User: The target is a peptidase C39 domain-containing protein from Candidatus Terrybacteria.

Target sequence: MPILPPRYSQYLDIKDKHWRANACGIVVLKTLFDYWGGRKDSLSALIRDGVRRDAYSARRGGWIHAGLVELARSRGFSARAADYASLSFERAFSALRRDLKKGPLIVSVRKDFRPAAGGHLIVLFAVRGNRIFYNEPASRTRRGIRRSAGQKTFAQGWKQRYIVVRPAKRIPKR

Starting minibinder: DEELLRLLARYFDEEELRFLREALRAFERADRRNVNGNPGGVDFFRRAFEAFVESDGDPDDFFVEVFELLV

Folding the sequences together gives this model.
């Protein structure tokens, strides 16, 4: 029984040259979908549908959180975007840790947590002893997908935004 | 284990040691629940550290391996 998100990578699992460099949003969604055991969508199918739904903005150079939420909902998941950029790190991180207890999260960061870098999405799955543990979808090796970072490093590059994706609750019929 | 903590301190800073000490305590707790003479969680942790030192490896690989051993 897998207890960690599967190791998917833009560079290892996507053949199209453009999307290898740009598909972080789809790779992290696929990772969460398969973590929960729901859908068997291919990465290429999810990319096409995300583009059709305008979830990718070439002008902004990234994946739009609301579009990723819509895509997840279209596949039968419960999903929402959290934006705590106006809060202190401590308050935003408390909220993130509460959501993390229920499962891995898609987290919006500066690449490699460098404050001047461009935006990127990762899959955060644990926090232990001031270290965060995550999947890096831009890794060029299967081993390098599993990463950790100190909390201070995370704080430098975390945009204080994340996306929650969960199995939808079944509502019993009367 | 005092000697293991001394060895770890030669390779890792205080922030890194905080995670490793927490992990070691968790392994020690797990080992106390086991009554057989088989190698326990502390032994797996020590072997992972020795492999990291021997390979001159990436500290992130070691931290991830320790986390995976806990779960």
């Amino acid at each position: 029984m897998p207890i960690l998100p599967p190791r998917y990578s833009q560079y290892l699992d996507i053949k199209d040259k453009h999307w290898r460099a740009n598909a972080c949003g789809i790779v992290v969604l696929k990772t969460l979908f398969d973590y929960w055991g729901g859908r068997k969508d291919s990465l290429s199918a999810l990319i096409r549908d995300g583009v059709r739904r305008d979830a990718y903005s070439a002008r902004r150079g990234g994946w739009i959180h609301a579009g990723l939420v819509e895509l997840a909902r279209s596949r039968g998941f419960s999903a929402r975007a959290a934006d705590y950029a106006s809060l202190s790190f401590e308050r935003a991180f408390s909220a993130l840790r509460r959501d993390l207890k229920k499962g891995p999260l898609i987290v919006s960061v500066r690449k490699d947590f460098r404050p001047a870098a461009g935006g990127h999405l990762i899959v955060l799955f644990a926090v232990r002893g001031n270290r965060i543990f995550y999947n890096e979808p831009a890794s060029r090796t299967r081993r390098g997908i599993r990463r950790s970072a100190g909390q201070k490093t995370f704080a430098q590059g975390w945009k204080q935004r994340y996306i929650v994706v969960r199995p939808a609750k079944r509502i019993p019929k009367r | 284990d005092e000697e293991l903590l001394r060895l770890l301190a030669r390779y890792f800073d205080e922030e890194e040691l905080r995670f490793l000490r927490e992990a070691l305590r968790a392994f020690e707790r797990a080992d106390r629940r086991n009554v057989n003479g088989n190698p326990g969680g502390v032994d797996f942790f020590r072997r992972a550290f020795e492999a990291f030192v021997e390979s001159d490896g990436d500290p992130d690989d070691f931290f991830v391996e320790v986390f995976e051993l806990l779960v």

Reply: All structures and binding effects here are computed predictions, not experimental measurements.

User: On binder helix 4, Phe63 rests against target Arg131, Val64 against Arg146 and Arg147, and Leu70 grazes Arg128. Is binding impaired by Phe63 to Gln, Val64 to Asp and Leu70 to Tyr?

Reply: Yes, it's predicted to be impaired, with no reliable pose. Polar replacements at 63 and 64 may pack poorly against the arginines' hydrocarbon stems.

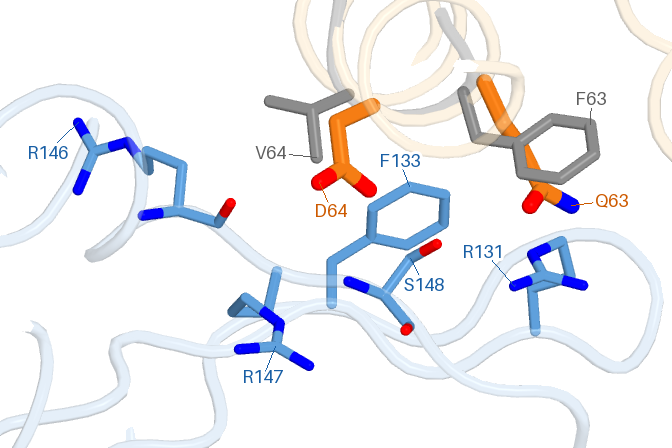
Val64 to Asp and Phe63 to Gln, overlaid on the earlier pose near Arg131, Arg146 and Arg147, with old side chains gray, new ones orange and target residues blue. The close-ups each come from a single predicted structure, whose polar contacts are dashed; the discussion ignores those that don't recur across predictions.

User: Binder Glu68 forms salt bridges with target Arg7 and Arg146. Phe63 to Leu with Glu68 to Trp: keep or toss?

Reply: Toss; predicted binding worsens, and the binder's placement is uncertain. Tryptophan cannot form those salt bridges, though losing the ring at 63 may also matter.

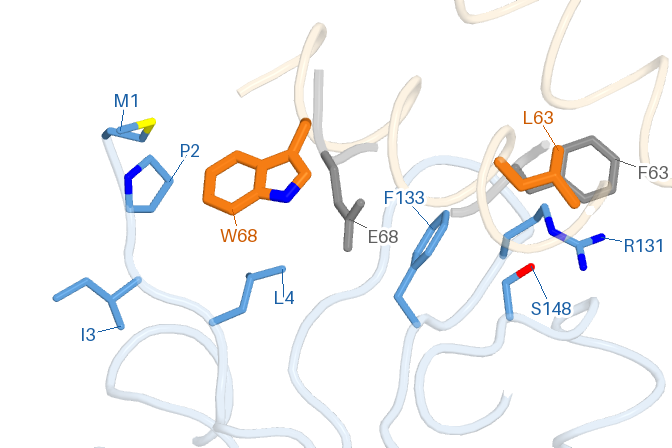
Glu68 to Trp and Phe63 to Leu, with target Ile3, Leu4 and Arg131.

User: Arg18, on binder helix 2, touches target Asn130, and the terminal Val71 touches Ile3. True or false: with Arg18 to Val and Val71 to Leu, the binder no longer binds as well.

Reply: False; it's predicted to bind better, and this variant becomes the running best. Val18 meets target Gly129 as well as Asn130, and Leu71 reaches both Ile3 and Leu4. The extra nonpolar contact could help, as could removing a positive charge near an arginine-rich surface.

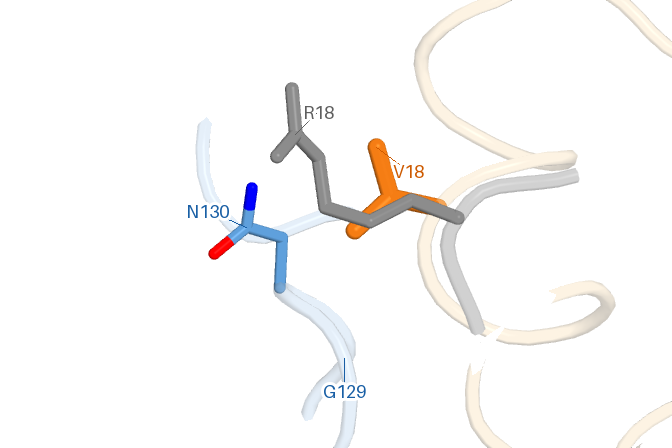
Arg18 to Val, with target Gly129 and Asn130.

User: Binder Phe67 lies on target Phe125, Ala126, Arg128 and Phe133, and Leu71 on Ile3 and Leu4. Will Phe67 to Tyr and Leu71 to Ala let it engage more strongly?

Reply: No, less strongly in the model. Tyr67 keeps the same partners, but Ala71 has no lasting contact, suggesting it is too short. Elsewhere, binder Asp61 gains contact with target Arg143, while Glu15 loses a hydrogen bond to Gln151.

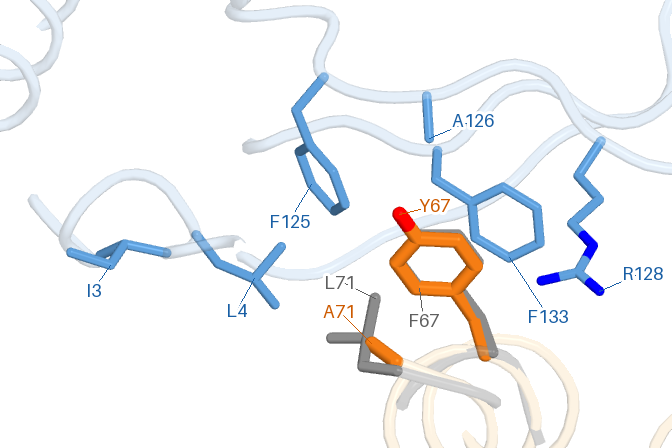
Phe67 to Tyr and Leu71 to Ala, with target Ile3, Leu4, Phe125 and Phe133.

User: Binder Glu15 hydrogen-bonds to the backbone of target Gln151 and Lys152, Asp60 pairs with Arg147 and hydrogen-bonds to Ser148, and Phe63 touches Arg131. Is binding preserved, improved or reduced following Glu15 to Lys, Asp60 to Glu and Phe63 to Tyr?

Reply: Reduced, by prediction. Lys15 sits near target Lys152, where like charges probably repel. Glu60 keeps Ser148 but switches its salt bridge to Arg131, which Tyr63 also touches. Binder Phe19 loses a backbone hydrogen bond to target Gly129.

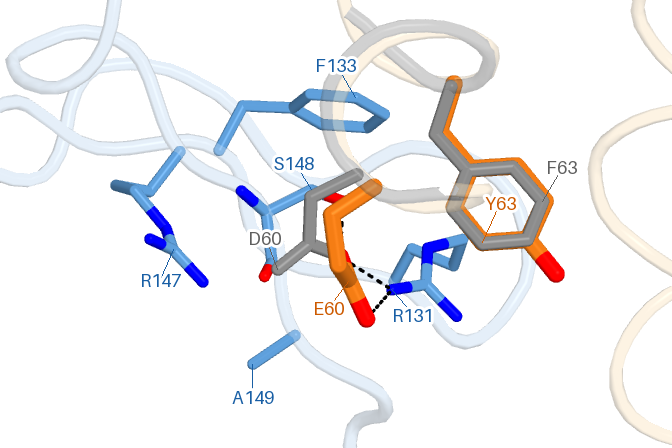
Asp60 to Glu and Phe63 to Tyr, with target Arg131, Arg147 and Ser148.

User: Binder Glu15 and Asp60 make those polar contacts, while Phe63 and Phe67 cover target strands. Is binding impaired by Glu15 to Arg, Asp60 to Ser, Phe63 to Met and Phe67 to Met?

Reply: Yes, severely in the prediction, which finds no dependable pose. Losing two rings and shifting toward positive charge could both hurt.

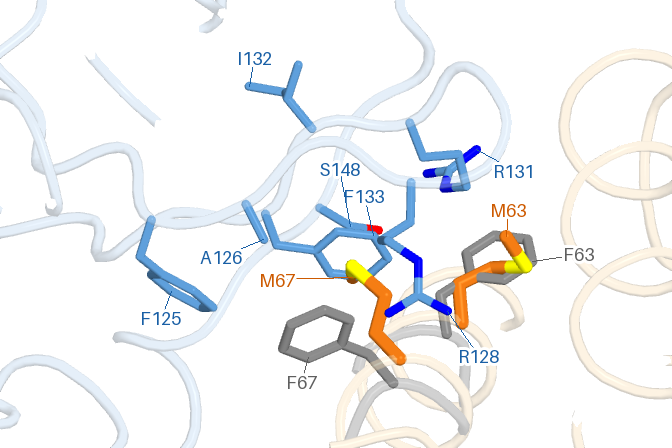
Phe67 to Met and Phe63 to Met, overlaid on the earlier pose near target Phe125, Arg131 and Phe133.

User: Binder Glu16 brushes target Arg131, Val18 meets Gly129 and Asn130, and Leu71 covers Ile3 and Leu4. Glu16 to Asn, Val18 to Leu and Leu71 to Phe: keep or toss?

Reply: Toss; modelled binding worsens. The larger side chains may fit poorly, but without a trustworthy pose the cause is unclear.

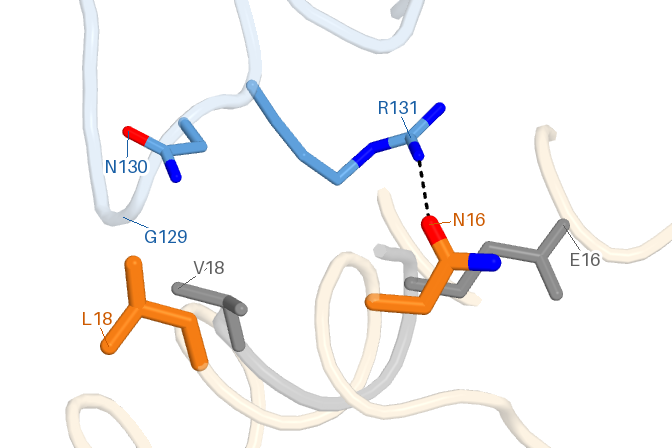
Val18 to Leu and Glu16 to Asn, with target Gly129, Asn130 and Arg131.

User: Binder Phe19 nestles among target Arg128, Gly129, Arg131 and Phe133, and Glu22 hydrogen-bonds to Gly129's backbone. True or false: with Phe19 to Trp, Glu22 to Gln and Leu71 to Phe, it no longer binds as well as the running best.

Reply: True, it's expected to bind less well, and its position is unresolved. Tryptophan might crowd that site, though Phe71 appears in both this variant and the previous one.

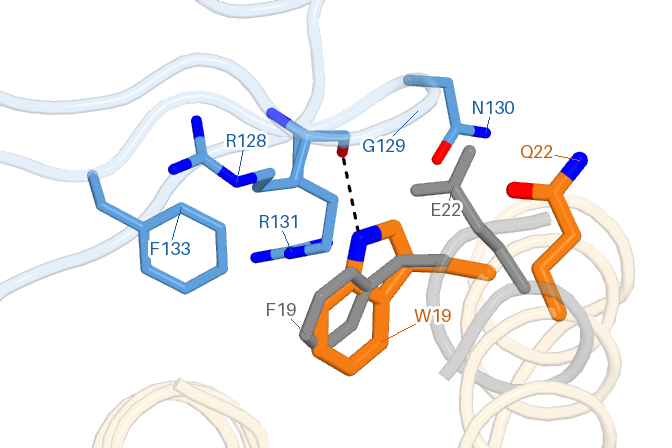
Phe19 to Trp and Glu22 to Gln, with target Arg128, Gly129 and Phe133.

User: Binder Glu15 contacts target Gln151 and Lys152, Val18 and Phe19 flank the Gly129 loop, and Glu68 pairs with two arginines. Will Glu15 to Ser, Val18 to Asn, Phe19 to Ile and Glu68 to Tyr strengthen engagement?

Reply: No, predicted binding is far weaker, with no convincing pose. Removing a ring and two acids plausibly costs both packing and charge attraction.

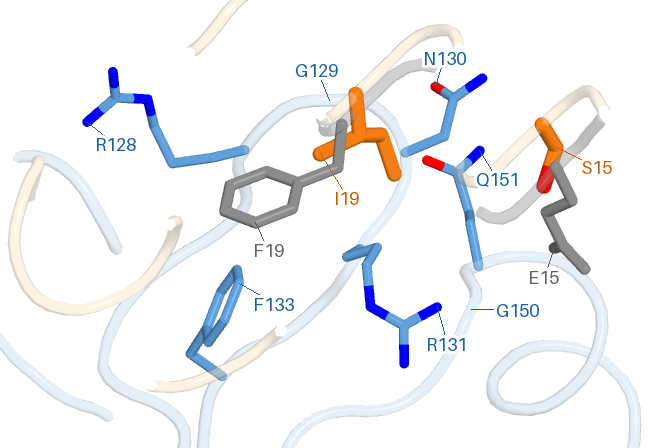
Phe19 to Ile and Glu15 to Ser, overlaid on the earlier pose near target Gly129, Phe133 and Gln151.

User: Binder Val18 touches target Gly129 and Asn130, and Val64 touches Arg146 and Arg147. Is binding preserved, improved or reduced following Val18 to Ala and Val64 to Asn?

Reply: Greatly reduced in the model, and no placement is reliable. Both edits give up nonpolar surface, which may explain it.

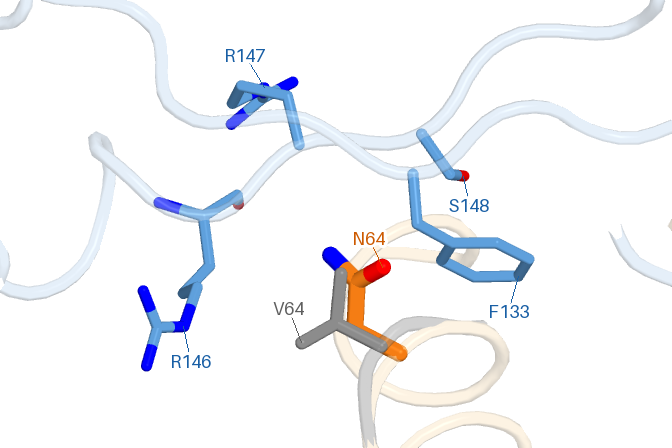
Val64 to Asn, overlaid on the earlier pose near target Arg146 and Arg147.

User: Binder Phe19 and Glu22 hold the target's Gly129 loop, and Glu68 bridges Arg7 and Arg146. Is binding impaired by Phe19 to Ser, Glu22 to Arg and Glu68 to Ile?

Reply: Yes, heavily by prediction, with no credible pose. The ring and salt bridges go, and Arg22 would probably bring positive charge near target Arg128.

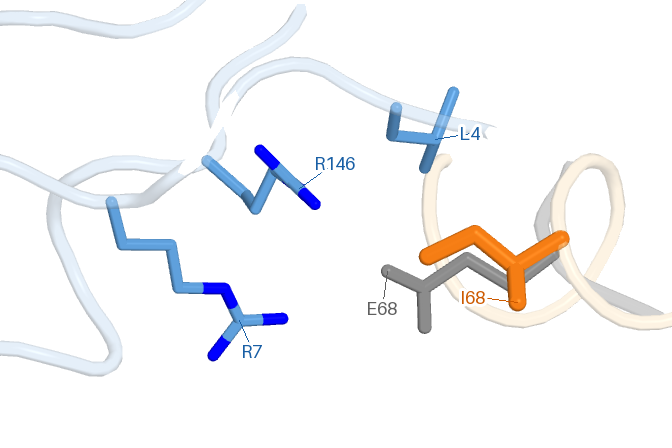
Glu68 to Ile, overlaid on the earlier pose near target Arg7 and Arg146.

User: Binder Asp60 forms a salt bridge with target Arg147 and a hydrogen bond with Ser148. Asp60 to Asn: keep or toss?

Reply: Keep; predicted binding improves, making this the running best. Asn60 still leans on Arg147 and hydrogen-bonds to the backbone of target Arg146 and Ser148. An amide both donates and accepts hydrogen bonds, which likely suits this strand's backbone enough to outweigh the lost salt bridge.

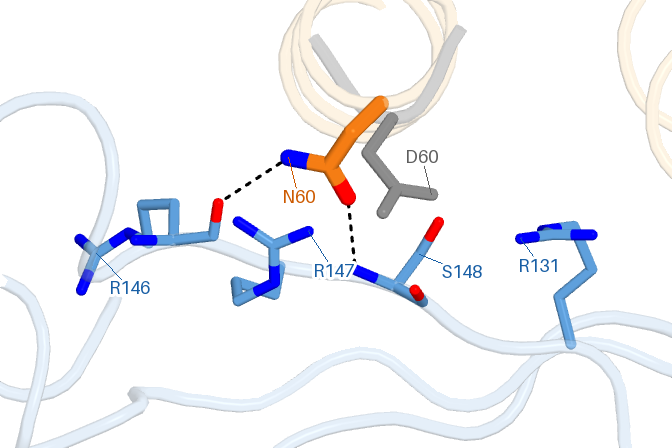
Asp60 to Asn, with target Arg146, Arg147 and Ser148.

User: Binder Arg33, Phe44 and Pro59, on helices 2, 3 and 4, have no lasting target contact. True or false: with Arg33 to Lys, Phe44 to Glu and Pro59 to Lys, it no longer binds as well.

Reply: False; computed binding is better, and all three join the running best. The new residues also stay off the target, so contacts don't explain the gain.

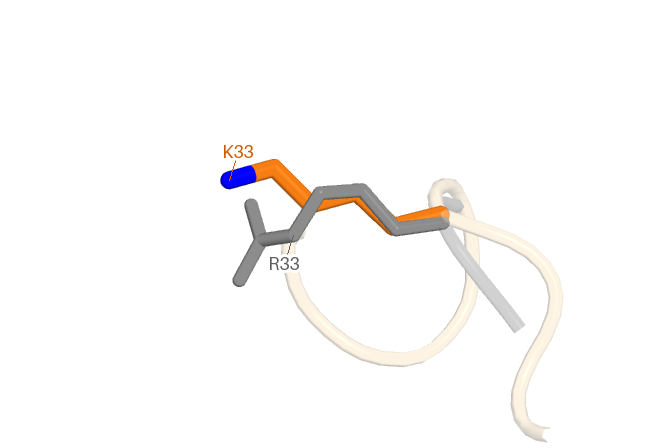
Arg33 to Lys, with no target residue close enough to draw.

User: Binder Glu15 now just skims target Asn130, Gly150 and Gln151, Val18 and Phe19 meet the Gly129 loop, and Val64 meets Arg146 and Arg147. Will Glu15 to Leu, Val18 to Ile, Phe19 to Pro and Val64 to Ala strengthen engagement?

Reply: No, the model has it binding far less strongly, without a settled pose. Proline removes the ring and may distort helix 2, while alanine offers less packing surface.

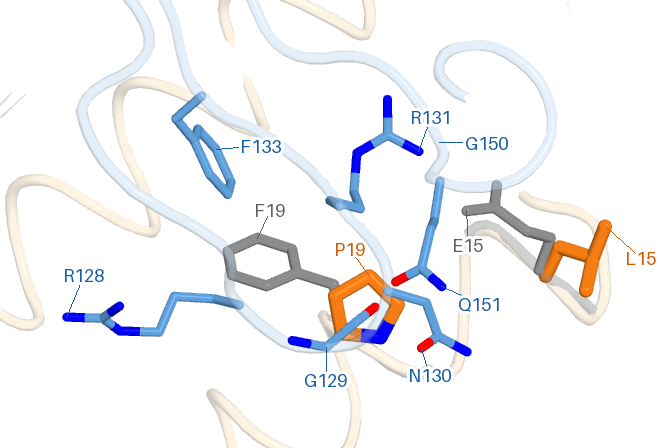
Phe19 to Pro and Glu15 to Leu, overlaid on the earlier pose near target Gly129, Phe133 and Gln151.

User: Binder Ala30, Ala48, Ala51 and Leu70 make no persistent target contact. Is binding preserved, improved or reduced following Ala30 to Gln, Ala48 to Glu, Ala51 to Ser and Leu70 to Met?

Reply: Improved, by prediction, so all four enter the running best. None gains a stable contact, leaving the reason open.

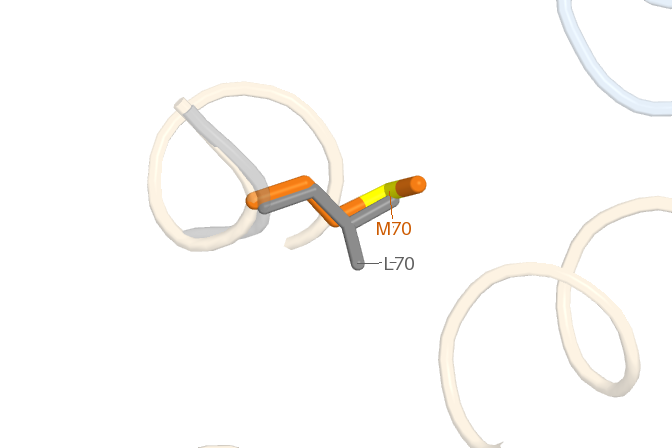
Leu70 to Met, with no target residue close enough to draw.

User: Binder Phe67 spans target Leu4, Phe125, Ala126, Arg128 and Phe133. Is binding impaired by Phe67 to Leu?

Reply: Yes, it's predicted to be. Leu67 keeps Phe125, Ala126 and Phe133 but loses Leu4 and Arg128. This patch seems to need the ring's breadth, not just a hydrophobic side chain.

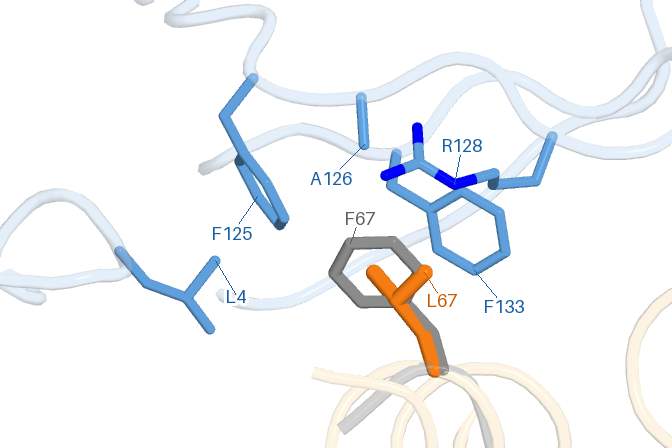
Phe67 to Leu, with target Leu4, Phe125, Ala126, Arg128 and Phe133.

User: Binder Glu15 grazes target Gly150, Gln151 and Lys152, while Phe63 and Val64 lie against Arg131, Arg146 and Arg147. Glu15 to His, Phe63 to Glu and Val64 to Glu: keep or toss?

Reply: Toss; predicted binding worsens sharply, and the pose is unreliable. Acids might seem natural beside arginines, but these positions appear to favor nonpolar packing.

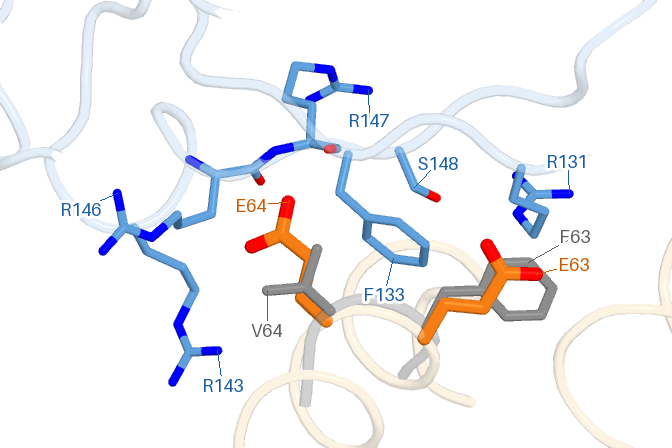
Val64 to Glu and Phe63 to Glu, overlaid on the earlier pose near target Arg131, Arg146 and Arg147.

User: Which design is best overall, and what does this target want?

Reply: The best carries Val18, Gln30, Lys33, Glu44, Glu48, Ser51, Lys59, Asn60, Met70 and Leu71. It is predicted to bind far better than the start, with a confidently modelled interface.

Final sequence: DEELLRLLARYFDEEELVFLREALRAFERQDRKNVNGNPGGVDEFRREFESFVESDGDKNDFFVEVFELML

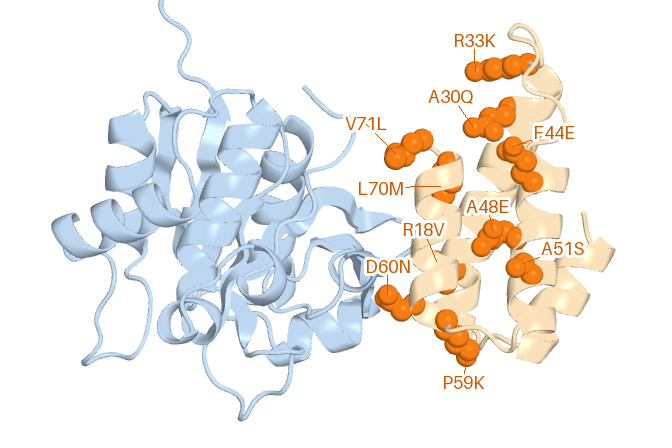
The final complex, with the target pale blue, the binder pale orange and changed side chains as orange spheres.

The predictions favor nonpolar packing bordered by polar contacts. On binder helix 2, that means Val18 against target Gly129, Phe19 among Arg128, Arg131 and Phe133, and Glu22 hydrogen-bonding to Gly129's backbone. On helix 4, they favor an amide at 60 for the backbone of target Arg146 and Ser148, nonpolar Phe63 and Val64 against arginines, Phe67 across the Phe125 and Phe133 patch, and an acid at 68 for Arg7 and Arg146. Binder Leu71 covers target Ile3 and Leu4.

They disfavor shrinking 67 or 71, replacing Phe19 or Glu68, making 63 or 64 polar, and putting positive charge at 15 or 22. Only the preferences at 60 and 67 rest on single edits; the others are inferred from contacts and combined changes.